# Mutation by mutation: a minibinder against the IrrE N-terminal-like domain-containing protein

The target is the IrrE N-terminal-like domain-containing protein, from bacteria.

Target sequence: MGYYEKGIALELAKKFQTTNPFEIAEHLKIHVFYKNLHPSIMGFYKNYEGNQYICINENLNAQEQIITCSHELGHCLMHKDVNTPFLRTNTFLSVDKFERQANLFAVELLVPDENWHAYATELITINAISKHTGIPEDLLLLKYKKLSRFLV

Starting binder: MTEEEEFKILKEILEEIKENLEENPNDIIWIFALEQVIGYLSKKYGKQFKSLKKRYIKLLKKYEKIRKQ

This is the structural model for those sequences.
Amino acid sequence: MGYYEKGIALELAKKFQTTNPFEIAEHLKIHVFYKNLHPSIMGFYKNYEGNQYICINENLNAQEQIITCSHELGHCLMHKDVNTPFLRTNTFLSVDKFERQANLFAVELLVPDENWHAYATELITINAISKHTGIPEDLLLLKYKKLSRFLV
Amino acid sequence: MTEEEEFKILKEILEEIKENLEENPNDIIWIFALEQVIGYLSKKYGKQFKSLKKRYIKLLKKYEKIRKQ
Repeated sequence: MGYYEKGIALELAKKFQTTNPFEIAEHLKIHVFYKNLHPSIMGFYKNYEGNQYICINENLNAQEQIITCSHELGHCLMHKDVNTPFLRTNTFLSVDKFERQANLFAVELLVPDENWHAYATELITINAISKHTGIPEDLLLLKYKKLSRFLV
Repeated sequence: MTEEEEFKILKEILEEIKENLEENPNDIIWIFALEQVIGYLSKKYGKQFKSLKKRYIKLLKKYEKIRKQ
């Protein structure tokens, strides 16, 4: 579960020596834009005339922008012709295959296994990990669902 | 969020994008946004969106043409 997405995230992180999705986008020559979008839109990805574009809602806080960029970067890498907005509601619980893969890529990029194992040993709960990392619980649960049994 | 609530919000989103295109007719990012929301509504709410789809596709083509000029 998530091995394909993890493999891509690890390859990029090693190749570019960073897990920052904005830095990775720059290395890949992906154009990142910010717009005052409706509150229900986190961002979107577009492949147009040989160029890749990521648009991020400028009203998101810094962590939300990082998560959104990571999600859209997943589309750049795995879903070149998928053109669908990343909506705020149910963002990490989507049943759509491509959206789920983008979310898996995002969490695998932002929370590598070695960090995950350290958090799981020291923090024990998804809630505690979420507060420590700033990453939403729903997104973390995509990576390690059996820990959800310890969320109280 | 129910599908009924989401559909209503997405219609509001289309109108906001239209307003932004009226203010910035050559801004390709707003054209992408319009296309994306049309696509999402078409895929998830196909029959409900059918009558509105014709209007917003016409709007999309209008601004794609304006930008090329």

Every structure and every binding effect described here was computed; none of it was measured in a laboratory.

## 1. Phenylalanine 32 to methionine

The first candidate carried one mutation, phenylalanine 32 to methionine. In the template, Phe32 sat on the binder's second helix and packed against Phe44, Lys46, Tyr48 and Tyr53 of the target. The swap was expected to hurt binding. Met32 still reached the same four target residues, and binder Arg67 even gained a salt bridge with target Glu49. The likely reason is the loss of the aromatic ring, which suits a pocket lined with aromatic residues. The template kept Phe32.

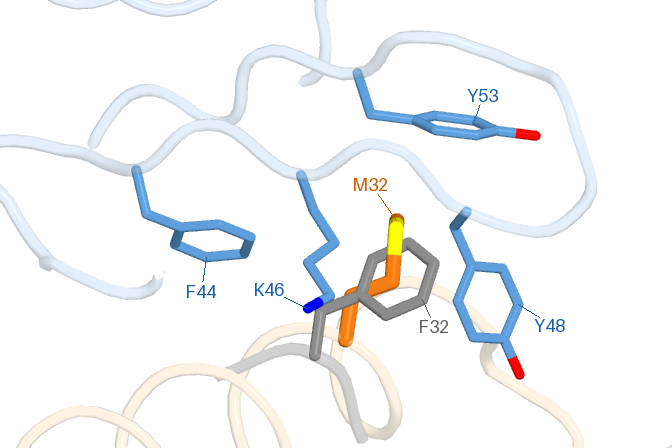
Phenylalanine 32 to methionine, with the old side chain in gray, the new one in orange and target residues Phe44, Lys46, Tyr48 and Tyr53 in blue. Throughout, dashed lines are the polar contacts of just the one model drawn; the text goes by what most predictions agree on, which may be fewer bonds.

## 2. Isoleucine 9 to methionine, glutamate 19 to lysine

Both mutations lay on the binder's first helix. Ile9 made only slight contact with His38 and Ser40 of the target, and Glu19 had no steady contact with it. Predicted affinity increased, so both mutations were carried forward. Met9 now packed against target Ser40, while Lys19 still touched nothing on the target. Methionine's longer, flexible side chain may have helped it reach, but the pair was tested together and the gain can't be assigned to either one.

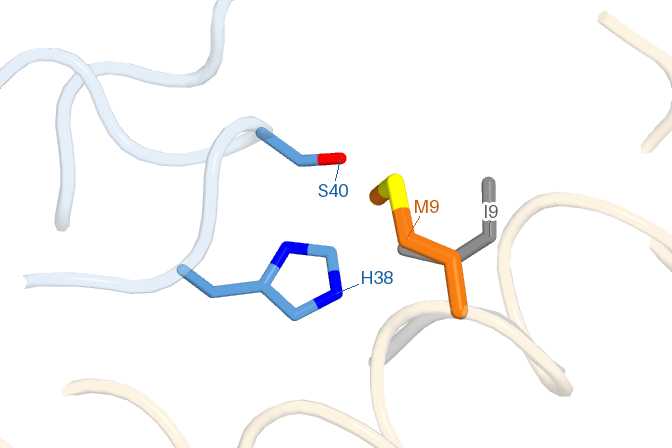
Isoleucine 9 to methionine, beside target residues His38 and Ser40.

## 3. Isoleucine 13 to valine, isoleucine 28 to leucine, tyrosine 40 to phenylalanine

Three binder residues changed. Ile13 packed on target His38 and Ile41, Ile28 on target Tyr48, and Tyr40 on target Pro85 and Leu87. This candidate was expected to bind about as well as the template, which stayed as it was. All three replacements kept the contacts of the residues they replaced. That fits the chemistry: each swap kept a largely nonpolar side chain, and the phenylalanine lost only a hydroxyl group.

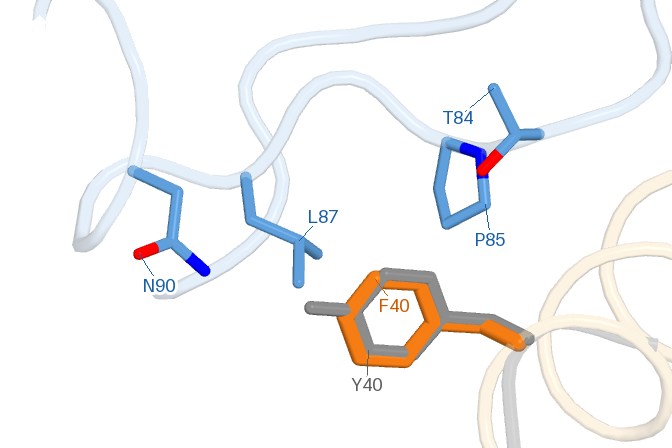
Tyrosine 40 to phenylalanine, near target residues Thr84, Pro85, Leu87 and Asn90.

## 4. Isoleucine 28 to histidine, alanine 33 to phenylalanine, tyrosine 40 to phenylalanine

All three mutations fell on the second helix. In the template, Ile28 packed on target Tyr48, Ala33 on target Phe44, and Tyr40 on target Pro85 and Leu87. Predicted affinity decreased sharply, and none of the three was kept. His28 lost the Tyr48 contact, and Phe33 spread over target Leu37, Ile41 and Phe44, while the binder's own Phe32 let go of Phe44. A bulky ring in place of a small alanine probably crowded its neighbor, though the trial can't separate that from the effect of the more polar histidine.

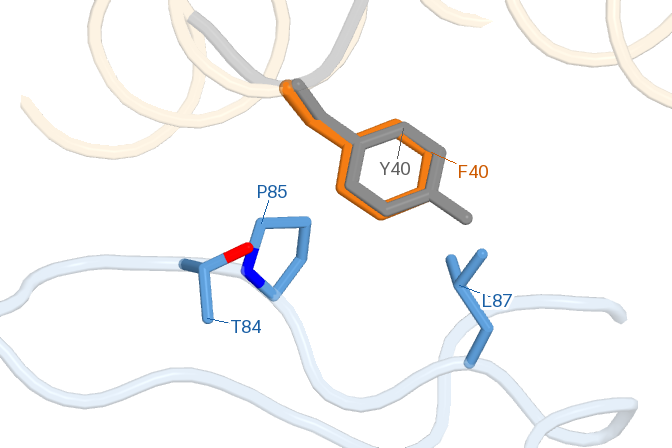
Tyrosine 40 to phenylalanine, near target residues Thr84, Pro85 and Leu87.

## 5. Glutamate 6 to glycine, isoleucine 13 to aspartate

Here the first helix changed twice. Glu6 had a marginal contact with target Leu87, and Ile13 packed on target His38 and Ile41. The candidate was expected to be a much weaker binder, and the template was unchanged. Asp13 gained hydrogen bonds to target His38 and Ser40 but no longer packed on Ile41; Gly6 touched nothing. Putting a charge where a greasy side chain had been is a plausible cause, but glycine also loosens helices, so the blame remains shared.

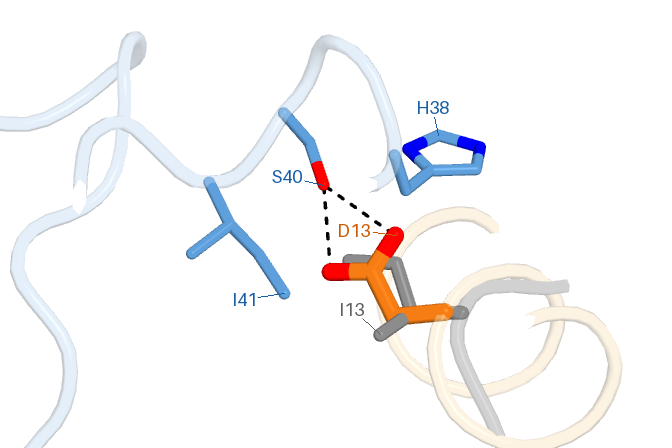
Isoleucine 13 to aspartate, with target residues His38, Ser40 and Ile41.

## 6. Glutamate 12 to asparagine

This was a single mutation on the first helix, where Glu12 only grazed target His38. Predicted affinity was essentially unchanged, and the template kept Glu12. Asn12 made no steady contact with the target. Since the original residue had contributed so little contact, there was probably little to lose.

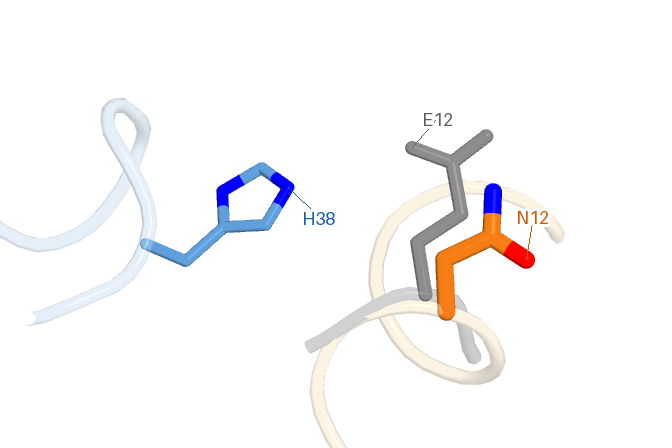
Glutamate 12 to asparagine, near target residue His38.

## 7. Glutamate 12 to serine, isoleucine 29 to tryptophan, glutamine 36 to phenylalanine

Glu12 grazed target His38, while Ile29 packed on target Phe33, Lys35 and Cys55. Gln36 packed on target Phe44, Asn83 and Thr84, and its side chain hydrogen-bonded to Asn83 and to the backbone of Tyr45. Together, the mutations were expected to hurt binding badly, and all three were dropped. The model could not place this binder reliably, so there are no new contacts to interpret. Two much larger aromatic side chains may simply not have fitted, but the trial doesn't show which one mattered.

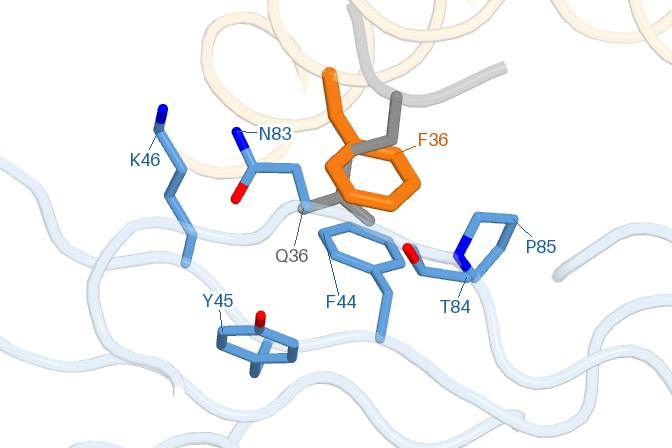
Glutamine 36 to phenylalanine, with target residues Phe44, Tyr45, Lys46, Asn83, Thr84 and Pro85.

## 8. Isoleucine 29 to methionine, phenylalanine 32 to tyrosine, valine 37 to serine

Ile29 packed on target Phe33, Lys35 and Cys55, and Phe32 on target Phe44, Lys46, Tyr48 and Tyr53. Val37 had a slight contact with target Ile41. This candidate was expected to be a far weaker binder, and the template stood. Again, no trustworthy placement emerged, so the contacts explain nothing here. Tyrosine and serine both brought hydroxyl groups to nonpolar positions, which may have been costly, but the three effects can't be untangled.

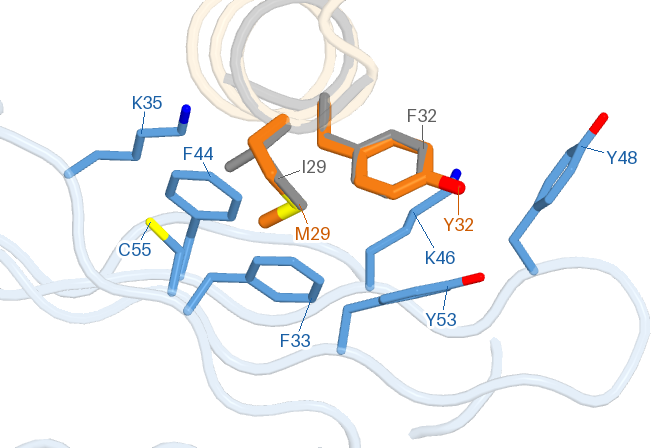
Isoleucine 29 to methionine and phenylalanine 32 to tyrosine, with target residues Phe33, Lys35, Phe44, Lys46, Tyr48, Tyr53 and Cys55.

## 9. Isoleucine 29 to alanine, phenylalanine 32 to alanine

The same two central positions were both cut back to alanine, removing most of the side chains that covered target Phe33, Lys35 and Cys55 (from Ile29) and Phe44, Lys46, Tyr48 and Tyr53 (from Phe32). Predicted affinity decreased greatly, and neither mutation was kept. The binder's position on the target was no longer predicted with confidence. Losing so much nonpolar surface at once is the likely explanation, without showing how much each residue contributed.

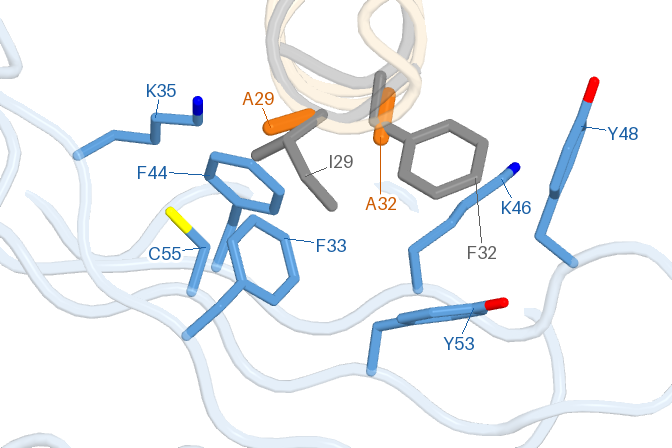
Isoleucine 29 and phenylalanine 32, each to alanine, with target residues Phe33, Lys35, Phe44, Lys46, Tyr48, Tyr53 and Cys55.

## 10. Glutamine 36 to threonine

This single mutation replaced Gln36, which packed on target Phe44, Asn83 and Thr84 and hydrogen-bonded through its side chain to Asn83 and the backbone of Tyr45. The change was expected to help, and Thr36 joined the template. The modelled hydrogen bonds disappeared, but Thr36 kept the packing and added target Pro85. A smaller side chain with less polar surface to bury may suit this spot better, although the contacts alone would not have settled it.

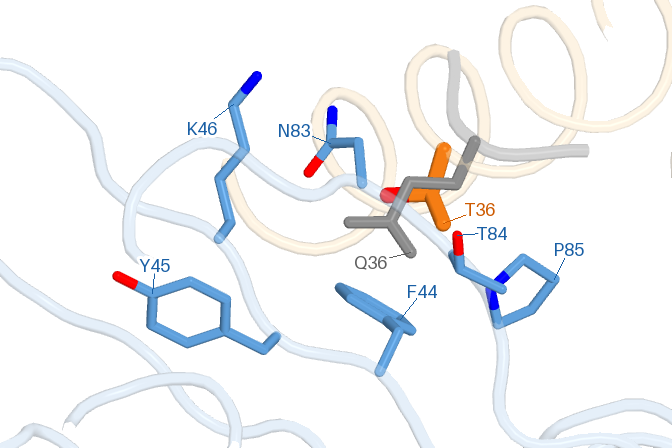
Glutamine 36 to threonine, with target residues Phe44, Tyr45, Lys46, Asn83, Thr84 and Pro85.

## 11. Glutamate 6 to leucine, methionine 9 to serine

Glu6 lightly touched target Leu87, Thr89 and Asn90, and Met9 packed on target Ser40. With both replaced, the candidate was expected to be a weaker binder, and the template kept Glu6 and Met9. Ser9 formed a hydrogen bond to target Ser40, while Leu6 retained only a faint contact with Thr89. The new hydrogen bond evidently did not make up for what was lost, perhaps because serine offers much less nonpolar surface than methionine.

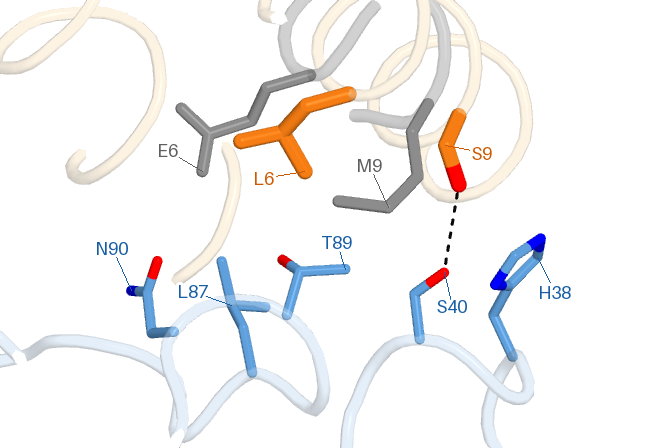
Methionine 9 to serine and glutamate 6 to leucine, with target residues His38, Ser40, Leu87, Thr89 and Asn90.

## 12. Asparagine 20 to alanine, glycine 39 to asparagine, arginine 67 to tyrosine

None of these three binder residues had a steady contact with the target. Predicted affinity increased, and all three mutations entered the template. Asn39 gained a hydrogen bond to target Asn83, Tyr67 brushed target Tyr48, and Ala20 stayed clear of the target. Elsewhere, binder Lys43 formed a salt bridge with target Asp96. The new polar contact at position 39 is the clearest candidate for the gain, but the trial did not isolate it.

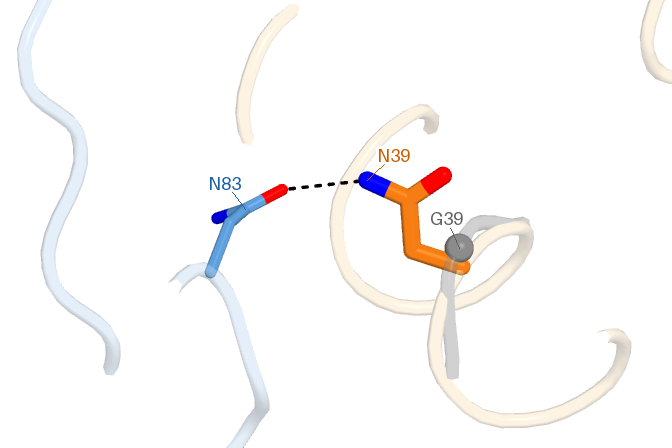
Glycine 39 to asparagine, near target residue Asn83.

## 13. Methionine 9 to isoleucine, asparagine 39 to glycine

This candidate returned two positions to their starting residues. Met9 packed on target Ser40, and Asn39 hydrogen-bonded to target Asn83. The reversal was expected to hurt, so the template kept Met9 and Asn39. Ile9 only skimmed His38 and Ser40, and Gly39, having no side chain, could not replace the lost hydrogen bond. Both losses are reasonable causes, and they were not tested apart.

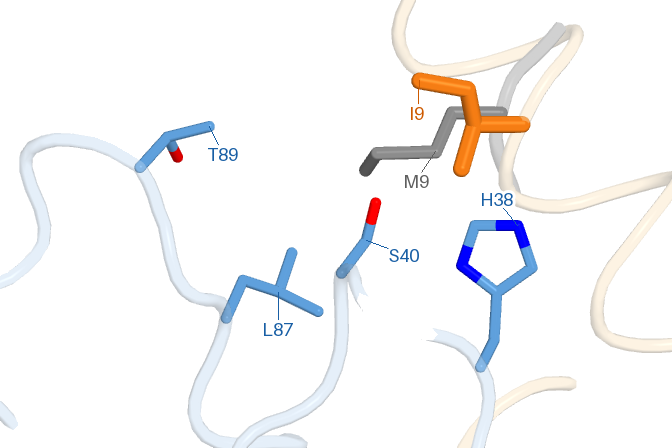
Methionine 9 to isoleucine, with target residues His38, Ser40, Leu87 and Thr89.

## 14. Glutamate 12 to histidine, glutamate 35 to threonine

Glu12 grazed target His38, and Glu35 on the second helix made a salt bridge with target Lys46. Predicted affinity decreased by a wide margin, and the template was left alone. His12 still grazed His38, but Thr35 had only weak contact with Lys46 and Asn83, and the salt bridge between binder Lys43 and target Asp96 was also gone. Threonine has no charge to pair with a lysine, which probably accounts for much of the drop.

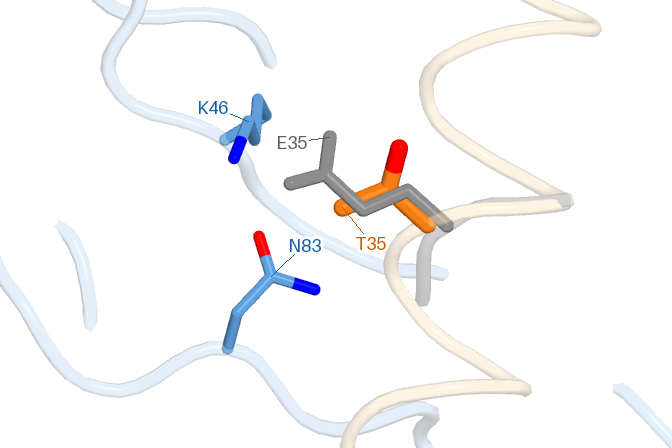
Glutamate 35 to threonine, with target residues Lys46 and Asn83.

## 15. Methionine 1 to glutamine, glutamate 6 to lysine, phenylalanine 32 to leucine

Met1 packed on target Thr89, Glu6 hydrogen-bonded to target Asn90, and Phe32 held its place against target Phe44, Lys46, Tyr48 and Tyr53. The triple mutant was expected to be a weaker binder, and nothing was carried forward. Gln1 and Lys6 kept only faint contacts. Leu32 touched the same four residues, yet binder Thr36 lost its contacts with target Asn83 and Thr84. Leucine lacks the aromatic ring, but the other two changes may have contributed.

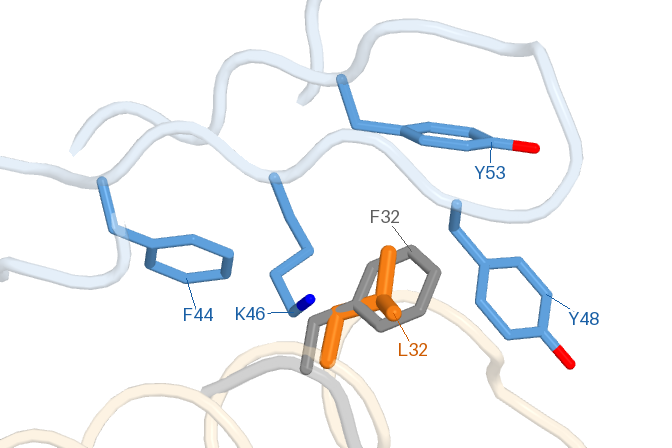
Phenylalanine 32 to leucine, with target residues Phe44, Lys46, Tyr48 and Tyr53.

## 16. Methionine 9 to phenylalanine, tyrosine 40 to histidine

Met9 packed on target Ser40, and Tyr40 on target Pro85 and Leu87. This pair was expected to hurt binding severely, and the template kept both original residues. Phe9 barely met His38 and Ser40. His40 still packed on Pro85 and Leu87 and gained a hydrogen bond to target Thr84, so the listed contacts don't explain so large a drop. Histidine's greater polarity against a nonpolar patch is one possibility.

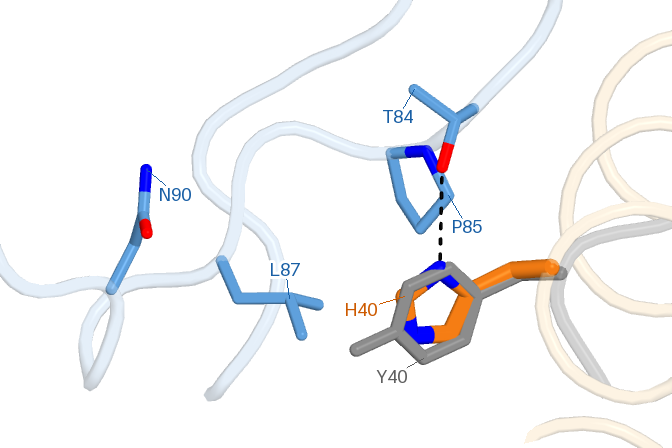
Tyrosine 40 to histidine, with target residues Thr84, Pro85, Leu87 and Asn90.

## 17. Phenylalanine 32 to leucine

This mutation was now tested alone, with Phe32 again packing on target Phe44, Lys46, Tyr48 and Tyr53. Predicted affinity decreased strongly, and Phe32 stayed. Leu32 kept all four contacts, but binder Thr36 lost its packing on Phe44 and Thr84 and its hydrogen bond to Asn83. The missing aromatic ring is the simplest explanation, and here no other mutation shares the blame.

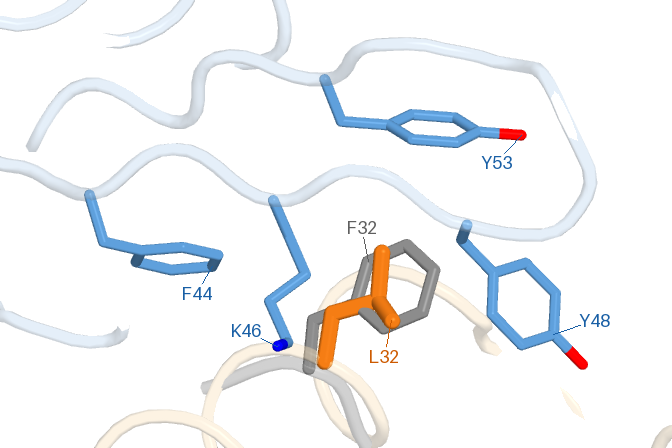
Phenylalanine 32 to leucine as a single mutation, with target residues Phe44, Lys46, Tyr48 and Tyr53.

## 18. Lysine 68 to leucine

Lys68, near the end of the second helix, lightly touched target Tyr48 and Glu49. Replacing it was expected to make no real difference, and the template kept the lysine. Leu68 retained a slight contact with Tyr48 only. A residue this loosely engaged probably had little influence either way.

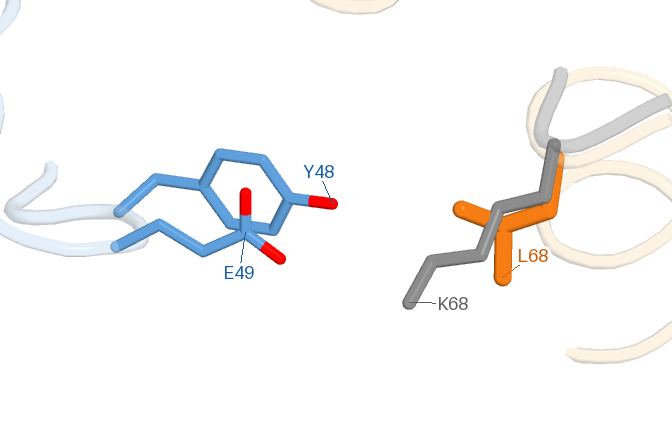
Lysine 68 to leucine, near target residues Tyr48 and Glu49.

## 19. Methionine 1 to leucine

Met1, in the loop at the start of the binder, packed on target Thr89. The mutation was predicted to leave affinity about where it was, and the template did not change. Leu1 packed on Thr89 just as Met1 had, as might be expected from two nonpolar side chains of similar size.

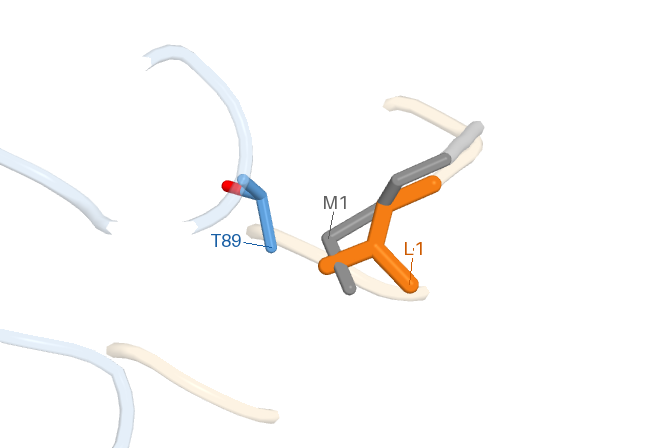
Methionine 1 to leucine, beside target residue Thr89.

## The final design

The best design was the candidate from trial 12. Relative to the start it carried Met9, Lys19, Ala20, Thr36, Asn39 and Tyr67, and it was expected to be a much stronger binder.

Final binder: MTEEEEFKMLKEILEEIKKALEENPNDIIWIFALETVINYLSKKYGKQFKSLKKRYIKLLKKYEKIYKQ

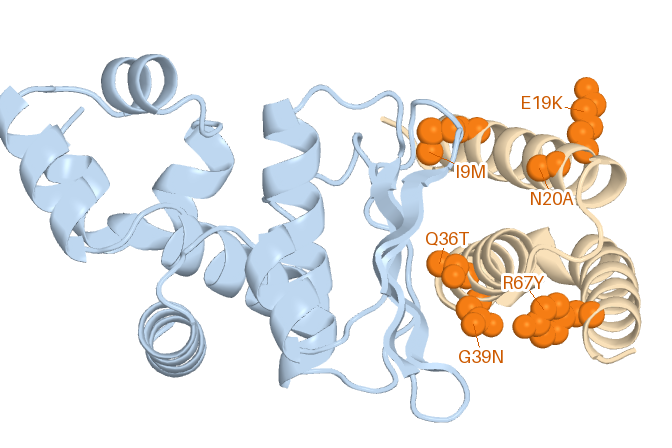
The whole final complex, with the target in pale blue, the binder in pale orange and the side chains that differ from the start shown as orange spheres.

## What this target wants from a binder

The predictions favor a nonpolar center on the second helix. Position 32 calls for phenylalanine: methionine and leucine were each expected to be weaker on their own, and alanine and tyrosine appeared only in candidates that failed badly. Position 29 is best left as isoleucine, since every candidate that changed it fell sharply, though always with other mutations present.

Around that center, the predictions favor compact threonine at 36 over glutamine, a comparison made cleanly. Glutamate at 35 suits target Lys46, and asparagine at 39 suits target Asn83, but both rest on combined mutations. Tyrosine at 40 seems safe; phenylalanine was tolerated in one combination, while histidine appeared in a much weaker one.

On the first helix, methionine at 9 did better than isoleucine, serine or phenylalanine, always in combination. Position 13 should stay nonpolar, as should 28; aspartate and histidine there accompanied large losses. Positions 12 and 68 look tolerant, and leucine can stand in for methionine at 1.

What to avoid is polar or charged groups against the nonpolar patches, extra bulk at 33, and trusting a new hydrogen bond to repay lost packing.